# An antibody Fv against an XRE family transcriptional regulator

The starting design is an antibody Fv that sits with loops from both its heavy chain (HC) and light chain (LC) against an XRE family transcriptional regulator from Bacillota. All structures and binding outcomes here come from computation, and none has been measured.

Target sequence, possibly a single domain of the protein: MKGTLETIRIAKGYSQSEMARKLEIPTSTYYVYETGKRKVPMDIAEKVSKILGEDINDIFLPATFTVSKTKTNHTA

Starting design: VH: EVQLQQSGAELVRPGASVKLSCTASGFTSTDDFSHWVKQRPEQGLEWIGRIDLGNGNTRYAPKFQDKATITADTSSNTAYLQLSSLTSEDTAVYYCTRGDEDGSDRMHYWGQGTTLTVSS VL: DIQMTQTTSSLSASLGDRVTISCRASQDIYDILNWYQQKPDGTVKLLIYYANNLQSGVPSRFSGSGSGTDYSLTISNLEQEDIATYFCQQELEDPWTFGGGTKVEIK

A model of the two together, with the target as the first chain:
């Protein structure tokens, strides 16, 4: 199941490695953040918002659909 | 056609220093990392450290912090491993690695290895 | 430091066998585990990255599985060219660390 961060990253055309490099963190650290295995620190979340040109809440506060196995969309 | 060519075998005396090289060909980016890995026959593989080829920053495993110095020359596509104050514990095969476009800090490509023998 | 353990240092198998190699991490590594093959001539090749992603150019008879602290590499149909030593490695944190290796031999 793809998360909101992953969907936005792919739509902007960035690889995980490119995101990690822009954030100045290891690719493995970015991977665990994107997959939700670790919570994203606020300073990293702010940098992600700047890199992707999206509001932090749109990236990190996804909405819930009733359809399982689809990505969760955030509604503001 | 992507290749990492390492320098030839070295036989050196204890107390000396040595500088091993690893020349890359067929790579299209210099934003990768280059890693060095040590292998002794009964000790397996040990990660020595890496250099970020884009900015020159290095990281080392703690046990190699005072033993190894990793450098690179981007104009010749060559990474270097310098080992100082050599002892018999430094006798090993040394590998260099590079990442690829999908994982620039991953050890995807490996050189053929360089044998270092430290002998009195 | 994260310690990686391959308790089986050597195993014997026949051509065509299904071979499974185990690796255990001293803590959760969140699937940030790679598998390498080292041939007898010293040639090293990345097989699997992040637990279960097959590296480009690697035969599909290789697969990776596991999560948390316990991981496996499987060769579904052992071929002569698969005679090698296999190493797991964690990429979660510095220093990167390897398992001790599992040598696969012909029975």
């Amino acid at each position: 199941m793809k998360g909101t961060l992953e969907t936005i990253r792919i739509a902007k055309g960035y690889s995980q490695s490119e995101m990690a490099r822009k954030l100045e963190i290891p690719t493995s650290t970015y991977y665990v953040y994107e997959t939700g295995k670790r919570k994203v620190p606020m300073d990293i979340a702010e940098k992600v918002s700047k890199i992707l040109g999206e509001d932090i809440n749109d990236i990190f506060l996804p909405a819930t659909f009733t359809v399982s196995k689809t990505k969760t969309n955030h509604t503001a | 056609e992507v290749q990492l060519q390492q320098s030839g075998a070295e036989l050196v005396r204890p107390g000396a220093s040595v500088k091993l090289s690893c020349t890359a060909s067929g790579f299209t980016s210099t934003d990768d990392f280059s890693h060095w890995v040590k292998q002794r026959p009964e000790q397996g593989l040990e990660w020595i450290g890496r250099i970020d080829l884009g900015n020159g920053n290095t990281r080392y495993a703690p046990k190699f912090q005072d033993k190894a110095t990793i450098t690179a020359d981007t104009s010749s596509n060559t990474a270097y491993l310098q080992l100082s104050s050599l002892t018999s514990e430094d006798t090993a095969v040394y590998y260099c690695t590079r990442g690829d476009e999908d994982g620039s800090d991953r050890m995807h490509y490996w050189g053929q290895g360089t044998t270092l023998t430290v002998s009195s | 430091d994260i310690q990686m353990t391959q308790t089986t240092s050597s195993l014997s198998a026949s051509l065509g066998d299904r071979v499974t190699i185990s690796c255990r991490a001293s803590q959760d590594i969140y699937d940030i585990l790679n598998w390498y093959q080292q041939k007898p001539d010293g040639t090293v090749k990345l097989l699997i990255y992040y637990a279960n992603n097959l590296q480009s150019g690697v035969p599909s008879r290789f697969s990776g599985s596991g999560s948390g602290t316990d991981y496996s590499l499987t060769i579904s149909n052992l071929e002569q060219e698969d005679i090698a030593t296999y190493f797991c490695q964690q990429e979660l944190e510095d220093p990167w660390t390897f398992g001790g290796g599992t040598k696969v031999e012909i029975k």

Numbering is sequential along each chain. Binder residues carry HC or LC, and residues without a prefix belong to the target.

The heavy chain meets helical residues S17, R21 and T27. HC D52 forms a salt bridge with R21, which also hydrogen-bonds to the HC D31 backbone, while HC S104 bonds to S17 and HC D105 to T27. LC I32 and LC Y50 cover helical S28 and Y31, and the LC E91 backbone hydrogen-bonds to S28. LC Y30 and LC D31 reach a basic loop carrying K37 and R38.

Each candidate is compared with the parent sequence, meaning the best design so far.

## The light chain from S28 to R38

I'd call LC E91→F, in CDR-L3, a predicted loser for binding the target. The glutamate bonds to S28 through its backbone, which phenylalanine could also do, yet the candidate has no reliable modelled placement. The side chain may therefore matter indirectly, perhaps by supporting the loop's shape.

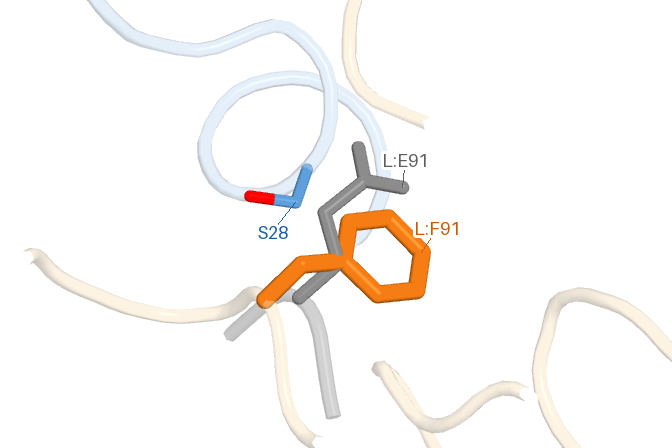
LC E91→F beside target S28, with the old side chain gray, the new one orange and target residues blue. Only one of the repeated predictions is pictured each time, with dashes for its possible hydrogen bonds; some don't hold up in repeat predictions, and the text doesn't count them.

According to the prediction, LC L92→I makes the binder no better or worse at holding the target. Leucine grazes S28, V32 and R38, whereas isoleucine settles against V32. One aliphatic side chain seems as serviceable as the other, and the parent sequence stays.

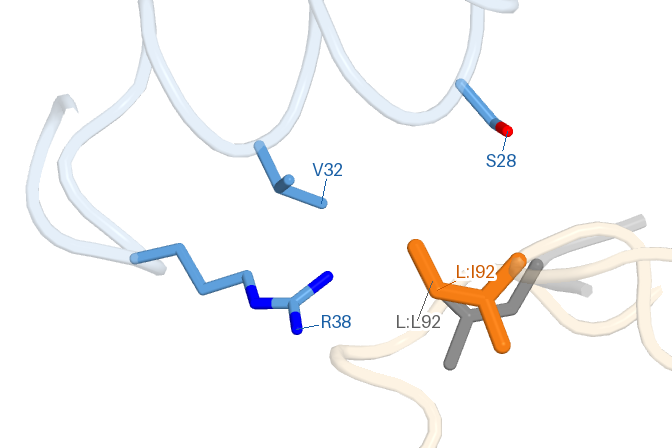
LC L92→I with target S28, V32 and R38.

Candidate LC Y30→S, in CDR-L1, behaves in the model as a binder equivalent to the parent sequence. Tyrosine lies against V32, K37 and R38, while serine only skims the first two. Losing the ring at no apparent cost suggests that its contacts contribute little. The mutation is not kept.

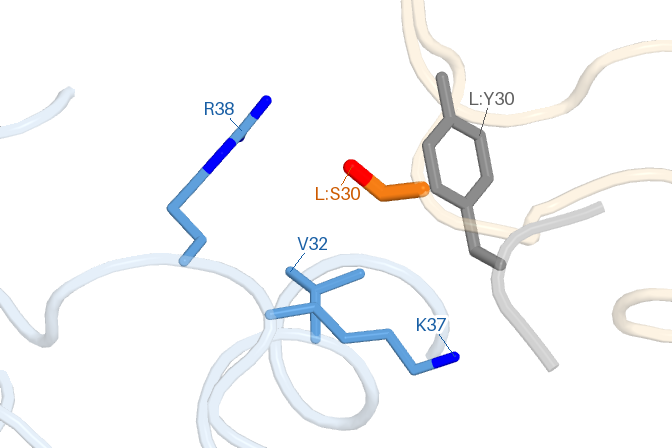
LC Y30→S with target V32, K37 and R38.

## Around R21, T27 and Y31

Checked in silico, HC D52→E in CDR-H2 looks like a wash. The longer acid loses aspartate's salt bridge to R21 and finds no lasting partner. That bridge may be dispensable, but the parent sequence keeps it.

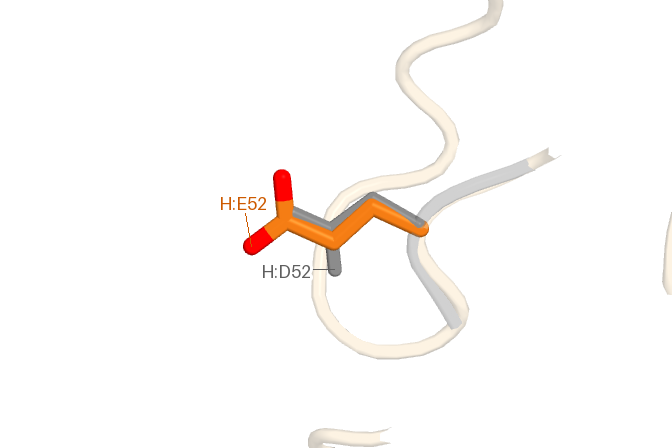
HC D52→E, with the old binder laid onto the new pose and no target residue near enough to draw.

With HC D105→L and LC Y50→W in place, the binder is predicted to underperform the parent sequence, and its position on the target becomes uncertain. Leucine cannot reproduce the aspartate's hydrogen bonds to T27 and its backbone. Tryptophan is bulkier than the tyrosine resting on S28 and Y31. Either mutation could be responsible, and neither is kept.

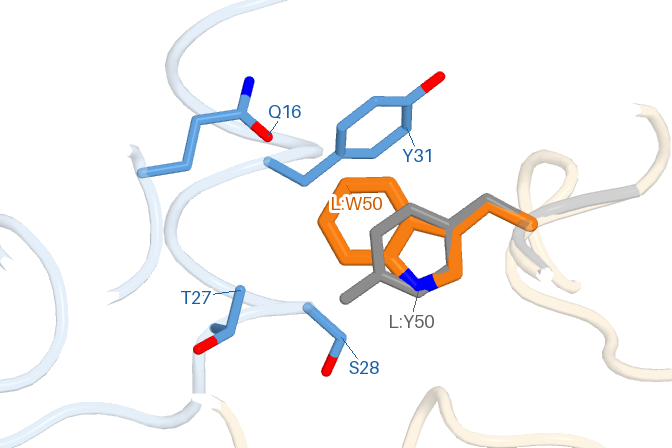
LC Y50→W laid onto the earlier design's pose, with target Q16, T27, S28 and Y31.

## The basic residues and the surface around S28

I'd call LC Y30→E a predicted winner for binding the target, by a wide margin. The ring's contacts with V32, K37 and R38 give way to a salt bridge with R38. Because serine changed little here, the gain probably comes from adding negative charge beside a basic loop, more than from removing bulk. HC E101 also gains contacts with S15 and S17, including hydrogen bonds, so a wider adjustment may contribute. This candidate becomes the parent sequence.

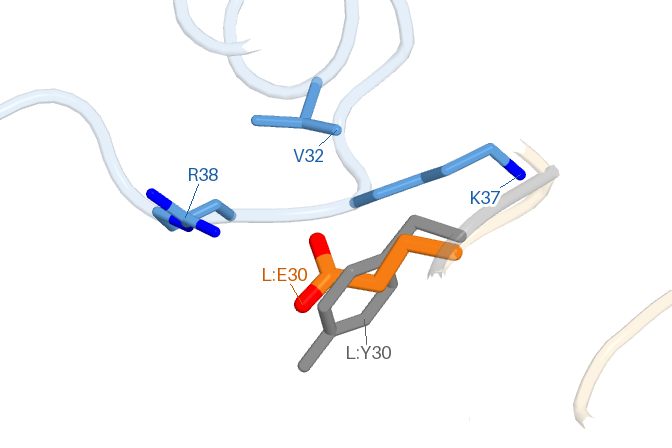
LC Y30→E with target V32, K37 and R38.

According to the prediction, HC D31→Q with LC E91→L makes the binder far worse at holding the target, and no dependable pose emerges. In the current parent sequence, HC D31 of CDR-H1 has a salt bridge to R21 as well as its backbone bond, and neutral glutamine cannot keep that charge pairing. Leucine replaces the glutamate whose backbone bonds to S28. The two effects cannot be separated, although both hydrophobic replacements of LC E91 appear in losing candidates.

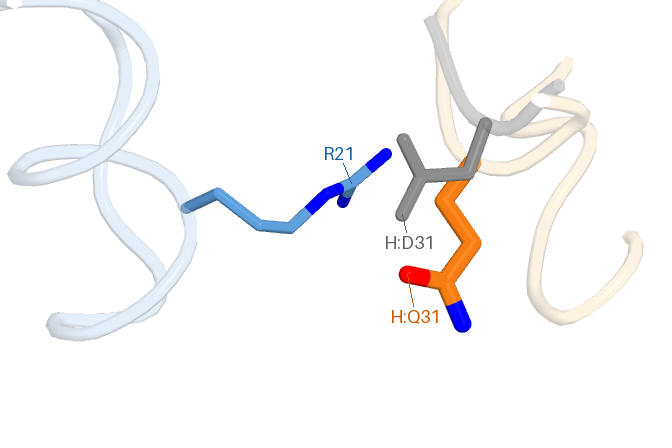
HC D31→Q laid onto the earlier design's pose, beside target R21.

The candidate carrying HC S104→V and LC E30→T behaves in the model as a severely compromised binder. It cannot be placed with confidence. HC S104 by now only brushes S17, whereas LC E30 holds the R38 salt bridge. Losing that charge is a plausible cause, though the valine may share the blame.

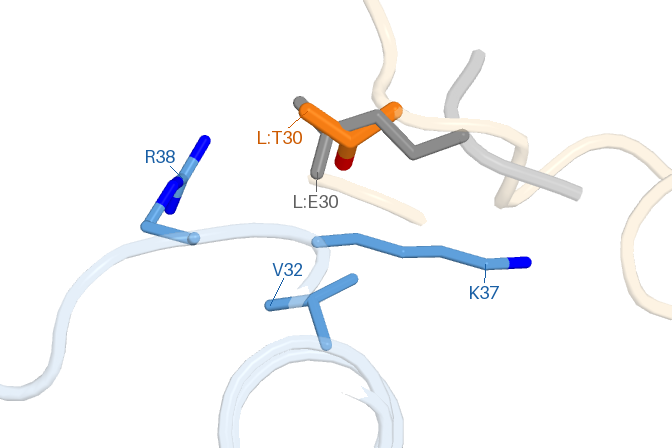
LC E30→T with target V32, K37 and R38.

Checked in silico, LC Y50→I in CDR-L2 looks like a large downgrade. The tyrosine now spreads across T27, S28 and Y31 and hydrogen-bonds to the S28 backbone. Isoleucine offers neither a flat ring nor a hydroxyl, which may be why the model finds no convincing fit. This single mutation gives direct evidence for the tyrosine's importance.

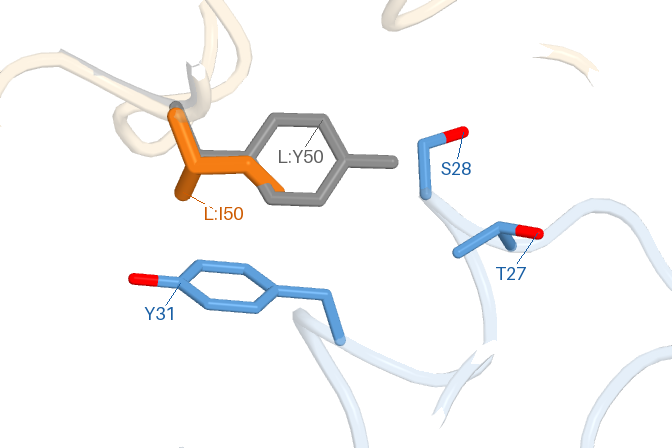
LC Y50→I laid onto the earlier design's pose, with target T27, S28 and Y31.

With HC F33→Y and LC Y50→I in place, the binder is predicted to fall far short of the parent sequence, again without a trustworthy pose. HC F33 has only marginal contact with R21. Since LC Y50→I alone produces a large loss, all we learn about the added hydroxyl is that it provides no rescue. The parent sequence still differs from the start only by LC Y30→E.

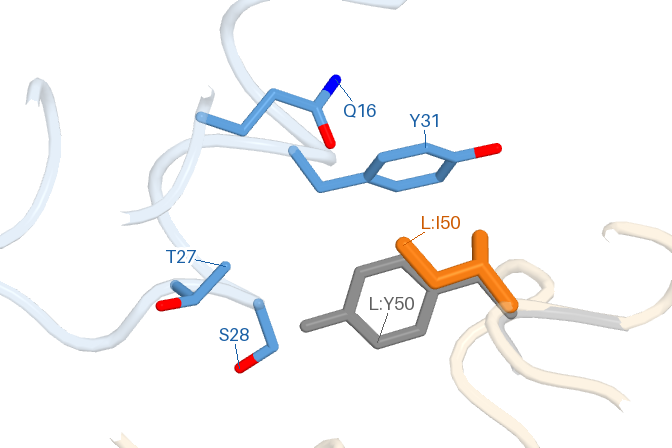
LC Y50→I laid onto the earlier design's pose, with target Q16, T27, S28 and Y31.

## CDR-H3 and the neighbouring loops

I'd call HC S104→Y, in CDR-H3, a predicted winner for binding the target. Where serine hardly reaches S17, tyrosine makes a backbone hydrogen bond to it, lays its ring against A20 and R21, and bonds to the I25 backbone. A large ring with a polar tip seems well suited to this mix of nonpolar surface and exposed backbone. HC E101 loses its contacts with S15 and S17, but the net result is favorable and the mutation is carried forward.

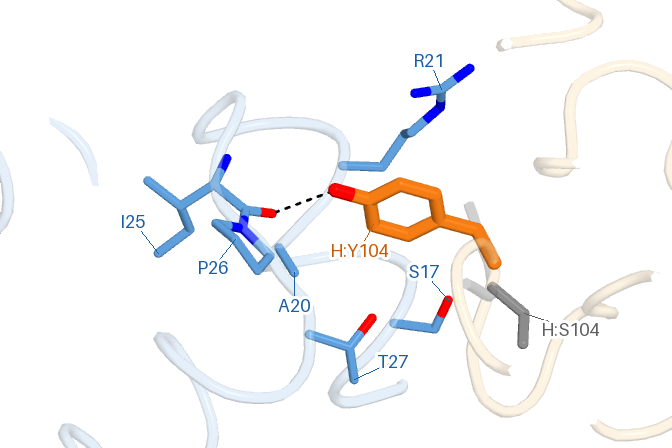
HC S104→Y with target S17, A20, R21, I25, P26 and T27.

According to the prediction, LC E30→I with LC N53→V makes the binder worse at holding the target. Isoleucine trades the R38 salt bridge for contact with V32, and valine gives up asparagine's hydrogen bond to Y31. LC Y50 also loses its T27 contact and its bond to the S28 backbone, while LC E91 gains contact with S28. The new packing apparently fails to repay the lost polar interactions, though neither mutation is isolated. Both are dropped.

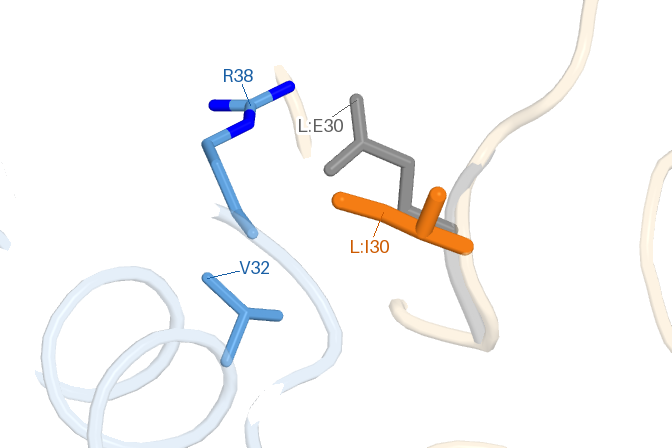
LC E30→I with target V32 and R38.

Candidate HC F33→L behaves in the model as a binder equivalent to the parent sequence. Both side chains sit at the fringe of R21, so an aromatic ring seems unnecessary here. Phenylalanine stays.

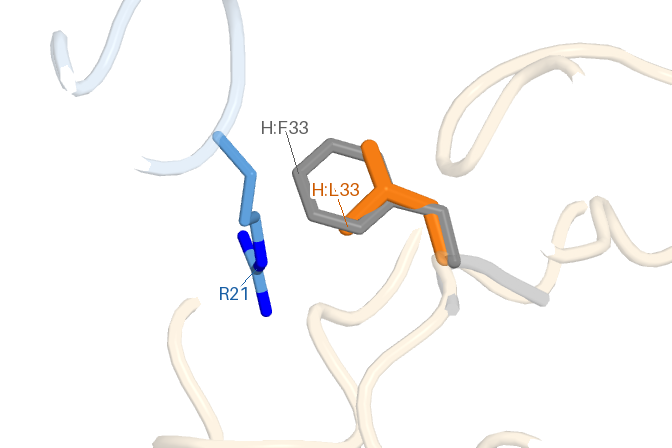
HC F33→L beside target R21.

Checked in silico, LC I32→V with LC L33→V in CDR-L1 looks like an upgrade. LC V32 keeps the isoleucine's contact with S28 but loses the one with target V32, and LC position 33 has no persistent target contact before or after. The contacts do not explain the gain, and neither mutation can take sole credit. Both enter the parent sequence.

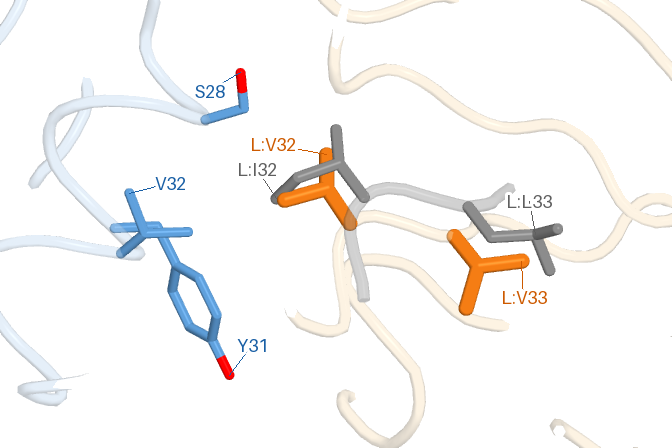
LC I32→V and LC L33→V with target S28, Y31 and V32.

With HC D102→N in place, the binder is predicted to match the parent sequence. Acid and amide alike only glance off S17, suggesting that charge matters little at this CDR-H3 position. The mutation is not kept.

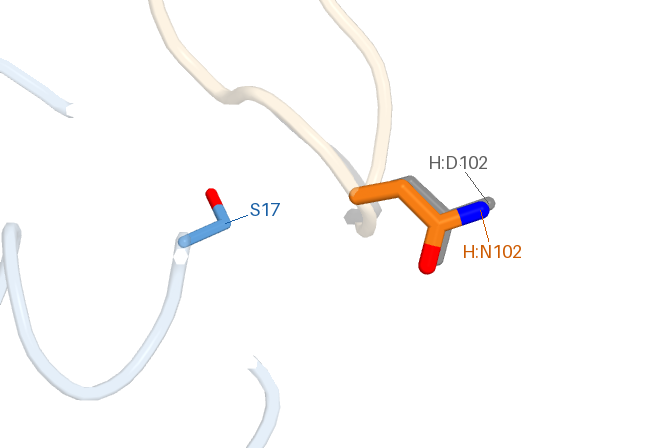
HC D102→N beside target S17.

## What the target wants

The best design combines LC Y30→E, HC S104→Y, LC I32→V and LC L33→V. It is predicted to bind far better than the start, with moderate confidence in the modelled interface.

Final design: VH: EVQLQQSGAELVRPGASVKLSCTASGFTSTDDFSHWVKQRPEQGLEWIGRIDLGNGNTRYAPKFQDKATITADTSSNTAYLQLSSLTSEDTAVYYCTRGDEDGYDRMHYWGQGTTLTVSS VL: DIQMTQTTSSLSASLGDRVTISCRASQDIEDVVNWYQQKPDGTVKLLIYYANNLQSGVPSRFSGSGSGTDYSLTISNLEQEDIATYFCQQELEDPWTFGGGTKVEIK

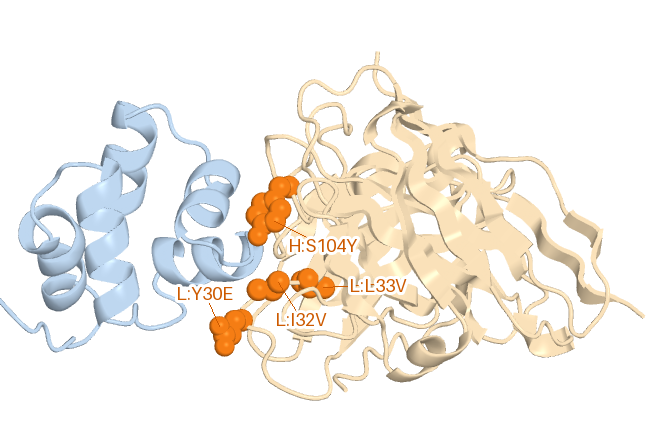
The whole final complex, with the target pale blue, the binder pale orange and side chains that differ from the start as orange spheres.

The predictions favor acids facing the target's basic residues: LC E30 at R38 most clearly, with LC D31 at K37 and HC D31 and HC D52 at R21 completing the modelled pattern. They also favor two tyrosines that combine ring contact with a hydrogen bond to target backbone, LC Y50 across T27, S28 and Y31, and HC Y104 along A20, R21 and I25. Valines at LC 32 and 33 are favored as a pair. LC E91 at S28 is worth retaining, as is HC D105 at T27, though the latter was changed only alongside another mutation.

Conservative replacements appear tolerated at LC 92 and HC 33, 52 and 102. The predictions argue against replacing LC Y50 with isoleucine, putting hydrophobic side chains at LC 91, or giving up the acid that faces R38.